# Side-chain replacements in an antibody Fv against a DUF4145 domain-containing protein

The target was a eukaryotic DUF4145 domain-containing protein, possibly a single domain of it.

Target sequence: MGQGSSKYAHASNDYELVIKCSKELEFILEHDFSATGRGLHEKISSATNLPPELARQMRYLATIRNKLIHERGFDAIPDRANFIAKFEQSAKELETIVKARRGPSGDGACIIM

Starting Fv, with heavy (HC) and light (LC) chains each numbered sequentially: VH: QVQLQESGPGLVKPSETLSLTCTVSGFSVSTAIWHWVRQAPGKGLEWLGVIYKGGATIYNTPFTSRLTISVDTSKNQFSLKLSSVTAADTAVYYCARENDLYFDHWGQGTLVTVSS VL: EIVLTQSPDFQSVTPKEKVTITCRASQSVSVVLHWYQQKPDQSPKLLIKHATTLQSGIPSRFSGSGSGTDFTLTINSLEAEDAATYYCQQDLNTPLTFGQGTKLEIK

Structure prediction before any mutation:
Amino acid sequence: MGQGSSKYAHASNDYELVIKCSKELEFILEHDFSATGRGLHEKISSATNLPPELARQMRYLATIRNKLIHERGFDAIPDRANFIAKFEQSAKELETIVKARRGPSGDGACIIM
Amino acid sequence: QVQLQESGPGLVKPSETLSLTCTVSGFSVSTAIWHWVRQAPGKGLEWLGVIYKGGATIYNTPFTSRLTISVDTSKNQFSLKLSSVTAADTAVYYCARENDLYFDHWGQGTLVTVSS
Amino acid sequence: EIVLTQSPDFQSVTPKEKVTITCRASQSVSVVLHWYQQKPDQSPKLLIKHATTLQSGIPSRFSGSGSGTDFTLTINSLEAEDAATYYCQQDLNTPLTFGQGTKLEIK
Repeated sequence: MGQGSSKYAHASNDYELVIKCSKELEFILEHDFSATGRGLHEKISSATNLPPELARQMRYLATIRNKLIHERGFDAIPDRANFIAKFEQSAKELETIVKARRGPSGDGACIIM
Repeated sequence: QVQLQESGPGLVKPSETLSLTCTVSGFSVSTAIWHWVRQAPGKGLEWLGVIYKGGATIYNTPFTSRLTISVDTSKNQFSLKLSSVTAADTAVYYCARENDLYFDHWGQGTLVTVSS
Repeated sequence: EIVLTQSPDFQSVTPKEKVTITCRASQSVSVVLHWYQQKPDQSPKLLIKHATTLQSGIPSRFSGSGSGTDFTLTINSLEAEDAATYYCQQDLNTPLTFGQGTKLEIK
């Protein structure tokens, strides 16, 4: 298996990693899936038309973030490589759904990479 | 405040379809994720399947050809149908609500006996 | 499919003592591992969610620890009402799976 080449694999610590991942997912959910709420869990819950397994995967990411932020003694991601892989897969799946929904009949909307 | 109650026949003949309903109160059935779990007498818990908001379902592998889970929003219920039952399907059947990757509410359970 | 193996299957315990039950997963479930209590003729009741988080309304004598593949449920100062069967459950990947159960009885 090749070396992880993700820009997220090189975050300096797990807290930075989860903050960056959460910001990316929350932005996509809020702007492209009409999500509301203060955190990633709430945004996943309020987002409409999410595929079930994608939502389950993102809830796992949100659970890890919340434990790192709120739980005394929980100071690291238990399987960091898997966390990064699931985040990247989630972001790509979200982007694919967004591109499929925006078709050429949109009001000048562009596909953003 | 959320309450779940299973209902249906307690006795089903072999080869027939087992049909159960879970009535939800204190919460809208359309806004959550619902599971069926069973427990054969004296045995452990076995996950059967889930129905998500919007109607997508996933069933445990042994049941993919026999299990149907559905939602009736007008009655605030979700249901299970298991076709072609045998004595091995004798169990207590539970409905459950998933919240944030765990089951936070369970019904009381209903025993279904498969016997001629 | 992720197999969860609990130890012990059965334990006879003395009130006020500490009890430890373990759950081992065949592959990592990270922290998505939960503990349920089931008393005879009752439905399961959630005790601990996400490995370590105590469910609201559950006495503080219950605690959970672990991540990845190895998890522990601890009952500090066992009480008579804690006689029950305890199950671990993973909810990270479908199919969702339960451990085989650990039955605790009071001496």

The structures and binding effects described here, however plausible, were computed rather than measured.

## 1. LC L92Y

LC L92, in CDR-L3, rested against target Y60 in the starting design, which served as the first reference. Once it was replaced by tyrosine, the Fv was predicted to grip the target about as tightly as before, and leucine was retained.

Tyrosine kept the Y60 contact, reached target K86 and hydrogen-bonded to target N82. Elsewhere, HC Y52 lost its hydrogen bond to target R56, and HC K53 no longer lay near the like charge of target R59. Gains and losses may have cancelled.

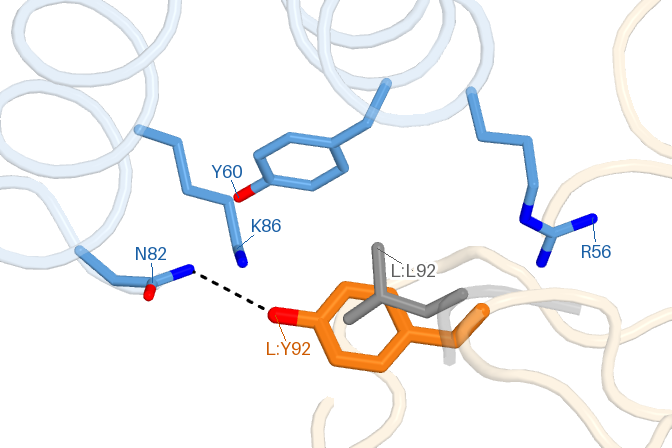
LC L92Y, with the old side chain in gray, the new one in orange and target R56, Y60, N82 and K86 in blue. Here and below, any dashes link polar atoms that lie close in one sampled model; the description keeps to bonds found in a majority of the models.

## 2. LC T94S

LC T94, in CDR-L3, lay against target R56. The Fv was modified by placing serine here, and its predicted affinity fell, so threonine stayed.

The variant could not be placed reliably on the target. Serine keeps the hydroxyl but lacks the methyl group, which may have supported packing or the shape of the loop.

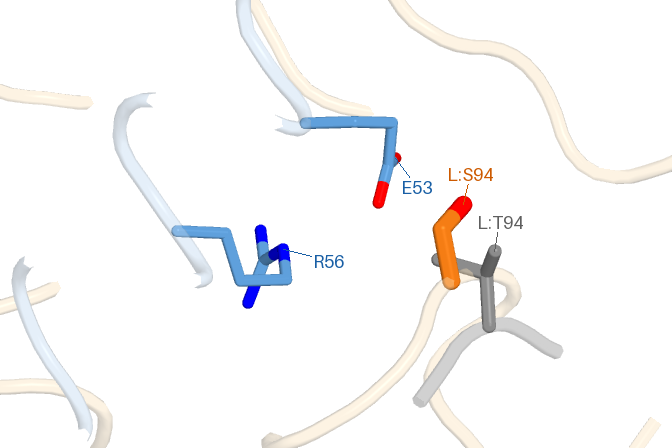
LC T94S with target E53 and R56.

## 3. HC D100F

HC D100, in CDR-H3, both touched and hydrogen-bonded to target H41. With phenylalanine in its place, the Fv was expected to bind much as before, and the reference was unchanged.

The ring met H41 without a hydrogen bond. Its broader surface perhaps made up for the missing polar interaction.

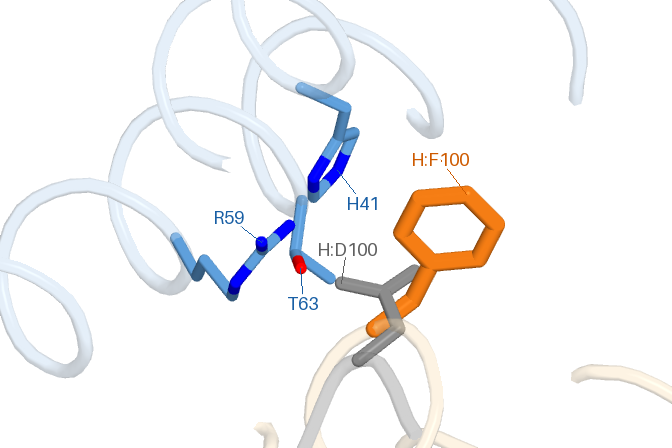
HC D100F with target H41, R59 and T63.

## 4. HC D100E

The same aspartate beside target H41 was next replaced by glutamate. Applied to the reference, this replacement favored binding in the prediction and was carried forward.

Glutamate lay against H41 without the hydrogen bond, and HC K53 was no longer close to target R59. An extra methylene may have placed the negative charge better near this basic patch. Relief of the repulsion could also have helped, although it had brought no net gain in step 1.

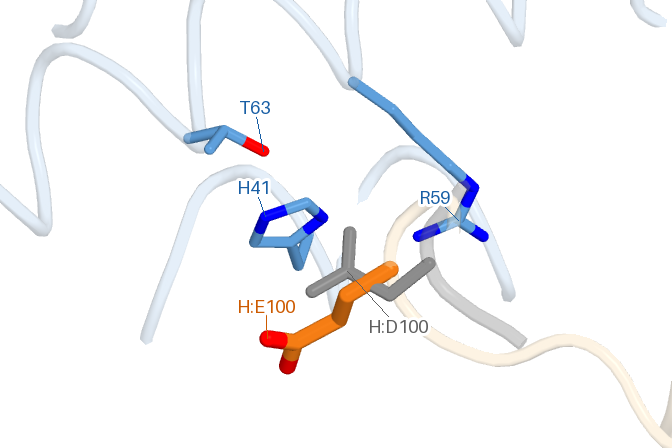
HC D100E with target H41, R59 and T63.

## 5. LC L92N

LC L92, the leucine against target Y60, was changed to asparagine. Once this replacement was made, the modelled grip was far looser than that of the reference, and the variant was set aside.

No dependable bound structure emerged. Asparagine is close to leucine in size but polar, suggesting that Y60 needed the kind of nonpolar surface that leucine and tyrosine both offered.

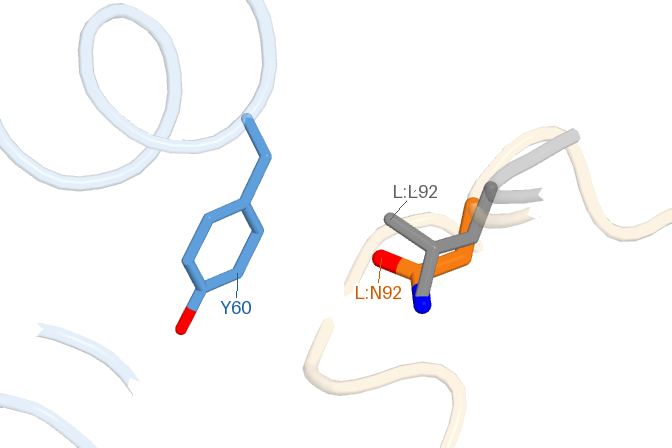
LC L92N beside target Y60.

## 6. LC L92D

LC L92, still the neighbor of target Y60, was then replaced by aspartate. Through this modification, predicted affinity fell steeply, and leucine again remained.

The binding geometry was uncertain here too. As the neutral amide had also fared badly, loss of hydrophobic packing was a likelier common cause than charge alone.

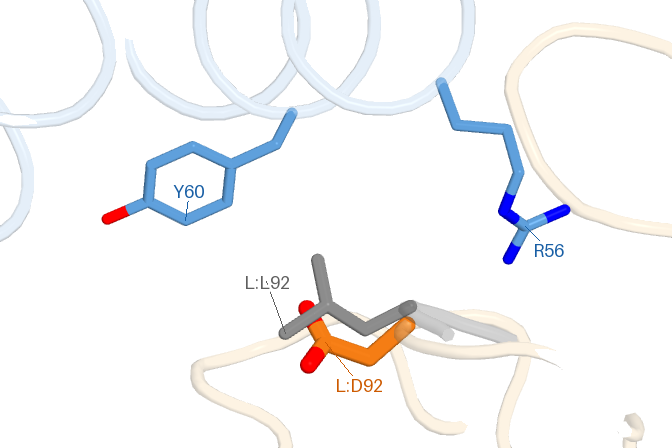
LC L92D with target R56 and Y60.

## 7. LC L96K

LC L96, in CDR-L3, only grazed target R56. With lysine there, the Fv was expected to bind less avidly, and the replacement was dropped.

Lysine brought a positive charge close to R56, which also lost its hydrogen bond to HC Y52. Repulsion was the probable cause: even a marginal contact position can lie within range of a target charge.

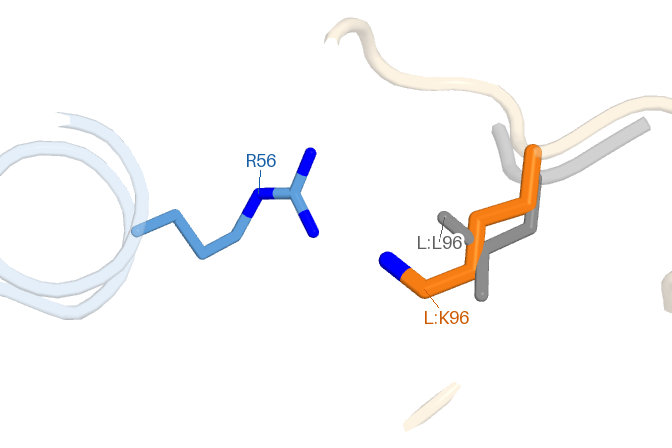
LC L96K beside target R56.

## 8. HC L101I

HC L101, in CDR-H3, nestled against target R56, R59 and Y60. Applied to the reference, a change to isoleucine disfavored computed binding and was not kept.

Isoleucine packed only against R59. The two isomers are similarly hydrophobic, so shape probably mattered: branching nearer the backbone seemed to prevent the side chain from spanning this stretch of helix.

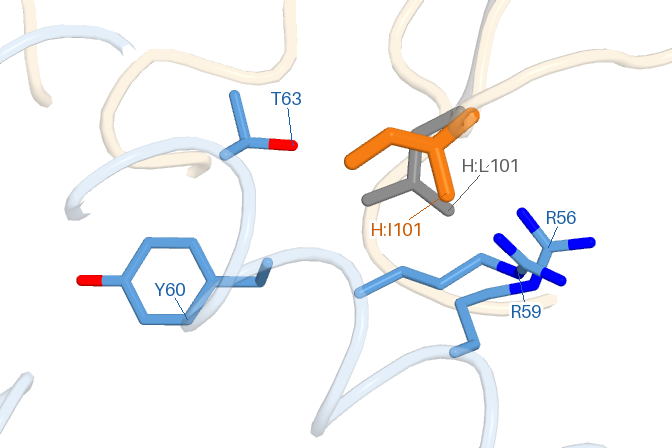
HC L101I with target R56, R59, Y60 and T63.

## 9. LC S30I

LC S30, in CDR-L1, sat against target Y60. Once isoleucine was introduced, the Fv was predicted to hold the target far more loosely, and serine was retained.

The complex could not be modelled with confidence, so no contacts explained the loss. A bulky, branched side chain may have crowded a space suited to a small polar one.

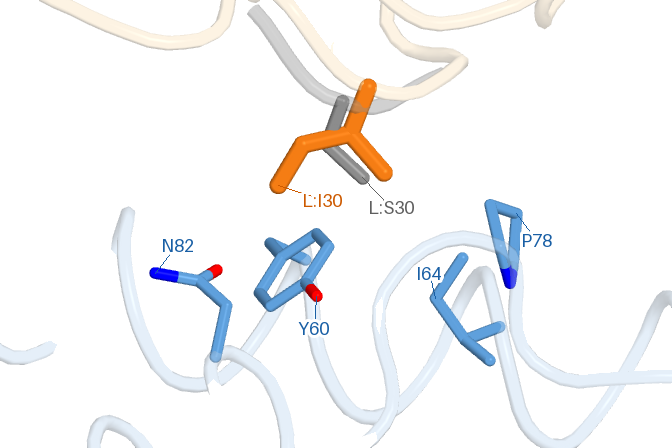
LC S30I with target Y60, I64, P78 and N82.

## 10. LC V31A

In the reference, LC V31 of CDR-L1 contacted target I64 and K67. It was trimmed to alanine, and computed affinity fell, leaving the reference as it was.

Alanine made only glancing contact with target I64 and P78. The methyl groups of valine had probably filled space against this largely nonpolar surface.

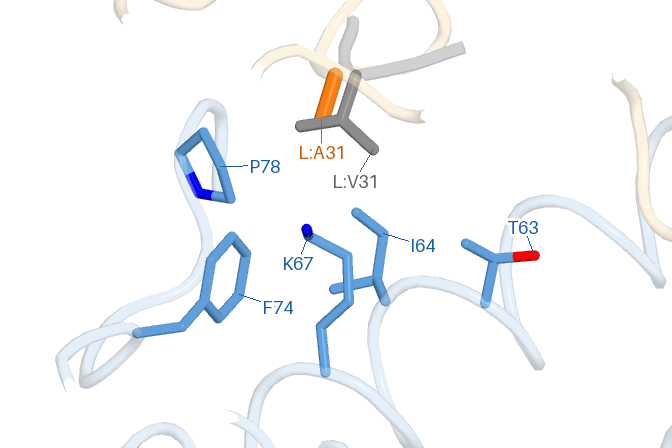
LC V31A with target T63, I64, K67, F74 and P78.

## 11. LC H50Y

LC H50, in CDR-L2, leaned on target T63 and K67 and shared a backbone hydrogen bond with K67. With tyrosine substituted, less avid binding was predicted, so histidine stayed.

Tyrosine kept the packing but not the bond. LC T52 also lost its hydrogen bonds to target K67 and E71, and framework residue LC S67 left target P78. New contacts joined HC I58 to target P52 and LC V31 to target P78, and LC S28 hydrogen-bonded to target D79. The larger ring apparently shifted the interface, at a cost these gains did not repay.

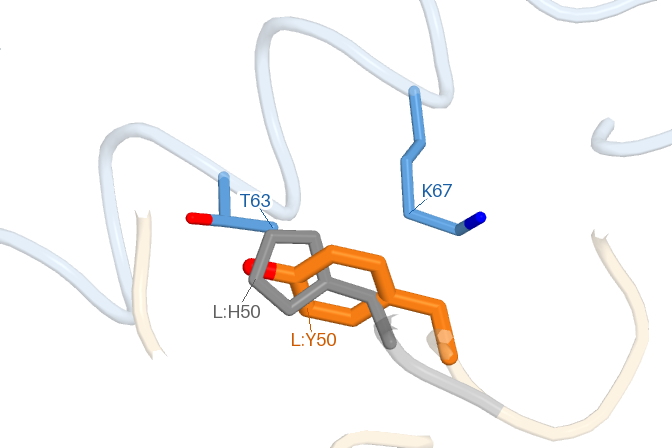
LC H50Y with target T63 and K67.

## 12. HC L101K

HC L101, which spanned target R56, R59 and Y60, was replaced by lysine. Applied to the reference, this change strongly disfavored predicted binding and was discarded.

No trustworthy arrangement of the complex was obtained. Lysine presumably gave up the close fit of leucine while bringing a positive charge toward the arginines.

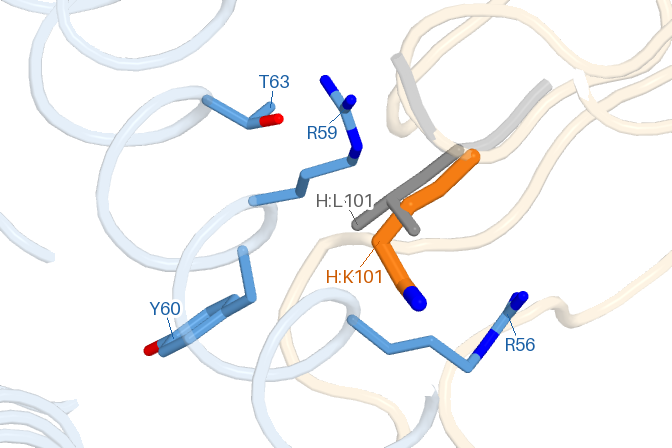
HC L101K, laid onto the pose of the earlier design, with target R56, R59, Y60 and T63.

## 13. LC D91G

LC D91, in CDR-L3, held target R56 through a salt bridge and a backbone hydrogen bond. Once it became glycine, the Fv was predicted to grip more tightly, and this variant, which also carried HC D100E, became the reference.

The backbone bond survived, while the salt bridge disappeared, so the contacts alone did not explain the gain. Because HC E98 already paired with R56, burying another carboxylate may have cost more than it returned. Glycine may also have given the loop room to settle.

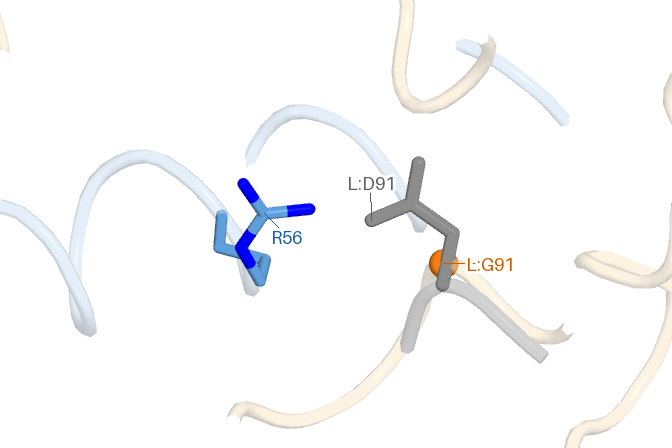
LC D91G beside target R56.

## 14. HC I58T

HC I58, in CDR-H2, lay against target E53. The Fv was modified with threonine at this position, and its predicted affinity held steady. The replacement was not adopted.

Threonine merely brushed E53, and HC Y52 lost its hydrogen bond to target R56. Neither interaction seemed to contribute much net stability.

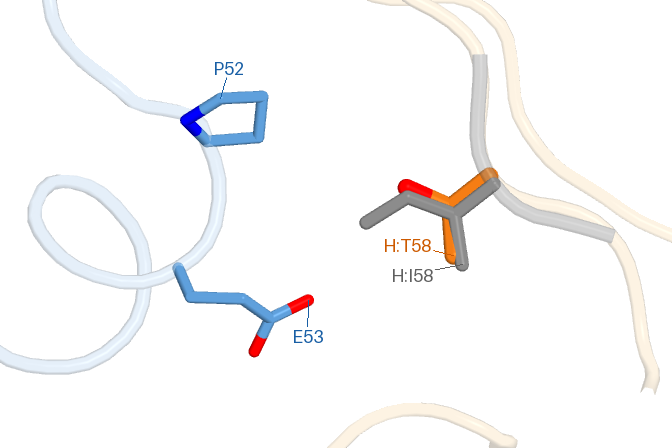
HC I58T with target P52 and E53.

## 15. LC G91W

LC G91 engaged target R56 through a backbone hydrogen bond. With tryptophan in its place, the Fv was expected to bind far less avidly, and glycine was kept.

The indole pressed against R56, but both the backbone bond and the salt bridge from HC E98 were gone. Its bulk probably displaced the arginine from these polar partners.

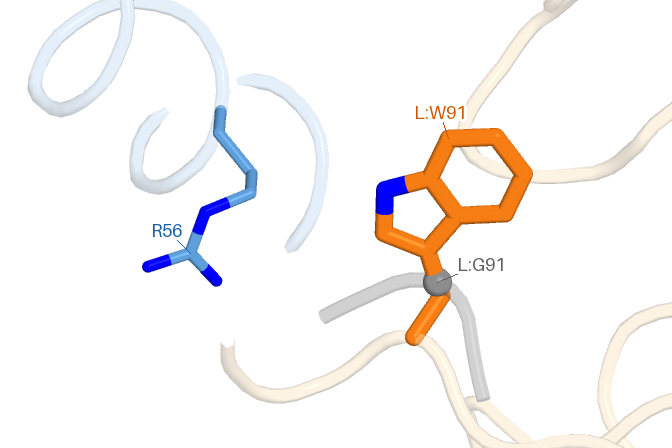
LC G91W beside target R56.

## 16. LC V32I

LC V32, in CDR-L1, scarcely reached target Y60. Applied to the reference, replacement by isoleucine favored modelled binding and was carried forward.

Isoleucine packed against both Y60 and target T63. The added carbon likely filled a small gap along the helix while preserving the branched, nonpolar character of valine.

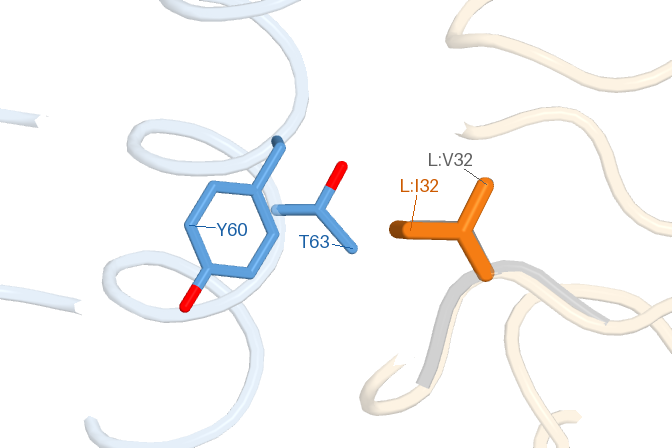
LC V32I with target Y60 and T63.

## 17. HC I58T

HC I58 still contacted target E53 in the reference that now included LC V32I. Once threonine was introduced in this background, the predicted grip was about as tight as before, and isoleucine remained.

As in step 14, contact with E53 became marginal and the bond between HC Y52 and target R56 was lost, again suggesting that both were dispensable.

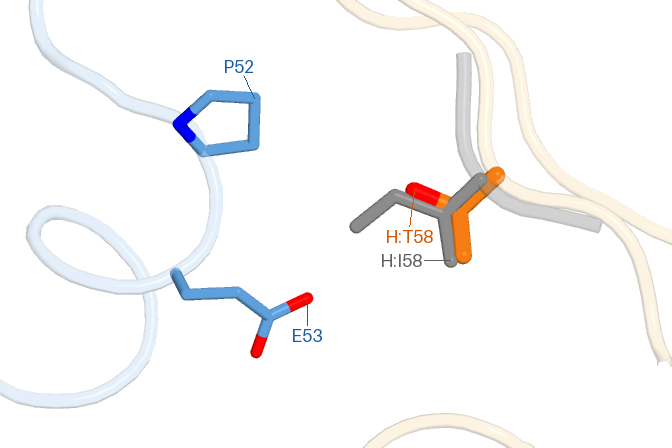
HC I58T with target P52 and E53.

## The resulting design and the target's preferences

The best design combined HC D100E, LC D91G and LC V32I. It was predicted to bind far better than the starting Fv, and its interface was modelled with confidence.

Final sequence: VH: QVQLQESGPGLVKPSETLSLTCTVSGFSVSTAIWHWVRQAPGKGLEWLGVIYKGGATIYNTPFTSRLTISVDTSKNQFSLKLSSVTAADTAVYYCARENELYFDHWGQGTLVTVSS VL: EIVLTQSPDFQSVTPKEKVTITCRASQSVSVILHWYQQKPDQSPKLLIKHATTLQSGIPSRFSGSGSGTDFTLTINSLEAEDAATYYCQQGLNTPLTFGQGTKLEIK

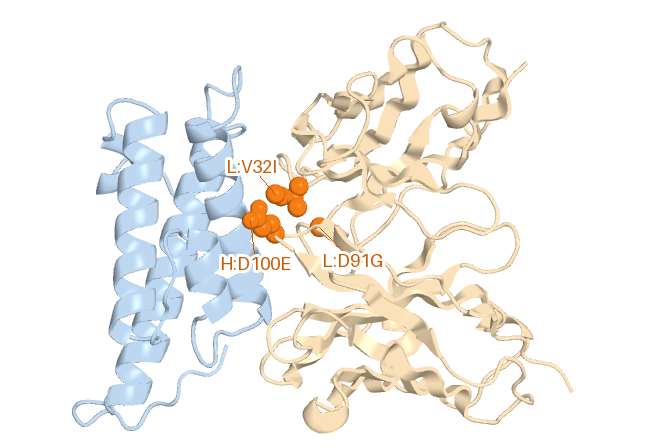
The whole final complex, with the target in pale blue, the Fv in pale orange and side chains that differ from the start as orange spheres.

The modelled interface centered on the helical surface bearing target R56, R59, Y60 and T63. Around R56, the predictions favored a salt bridge from HC E98 and a backbone hydrogen bond from glycine at LC 91. Around Y60, they favored closely fitted nonpolar side chains: leucine at HC 101, isoleucine at LC 32, and leucine or tyrosine at LC 92, with a small serine at LC 30.

Toward the edges, they favored glutamate at HC 100 beside target H41, and threonine at LC 94, which hydrogen-bonded to target E53 in the final model. Near target K67, valine at LC 31 and histidine at LC 50 were preferred, while LC T52 and T53 supplied hydrogen bonds to target E71. HC 58 tolerated either isoleucine or threonine.

The predictions disfavored added positive charge near the target's arginines, large side chains at LC 30 and 91, a bigger ring at LC 50, and small polar residues at LC 92. Trimming LC 31 or 94, or moving the branch point at HC 101, also weakened computed binding.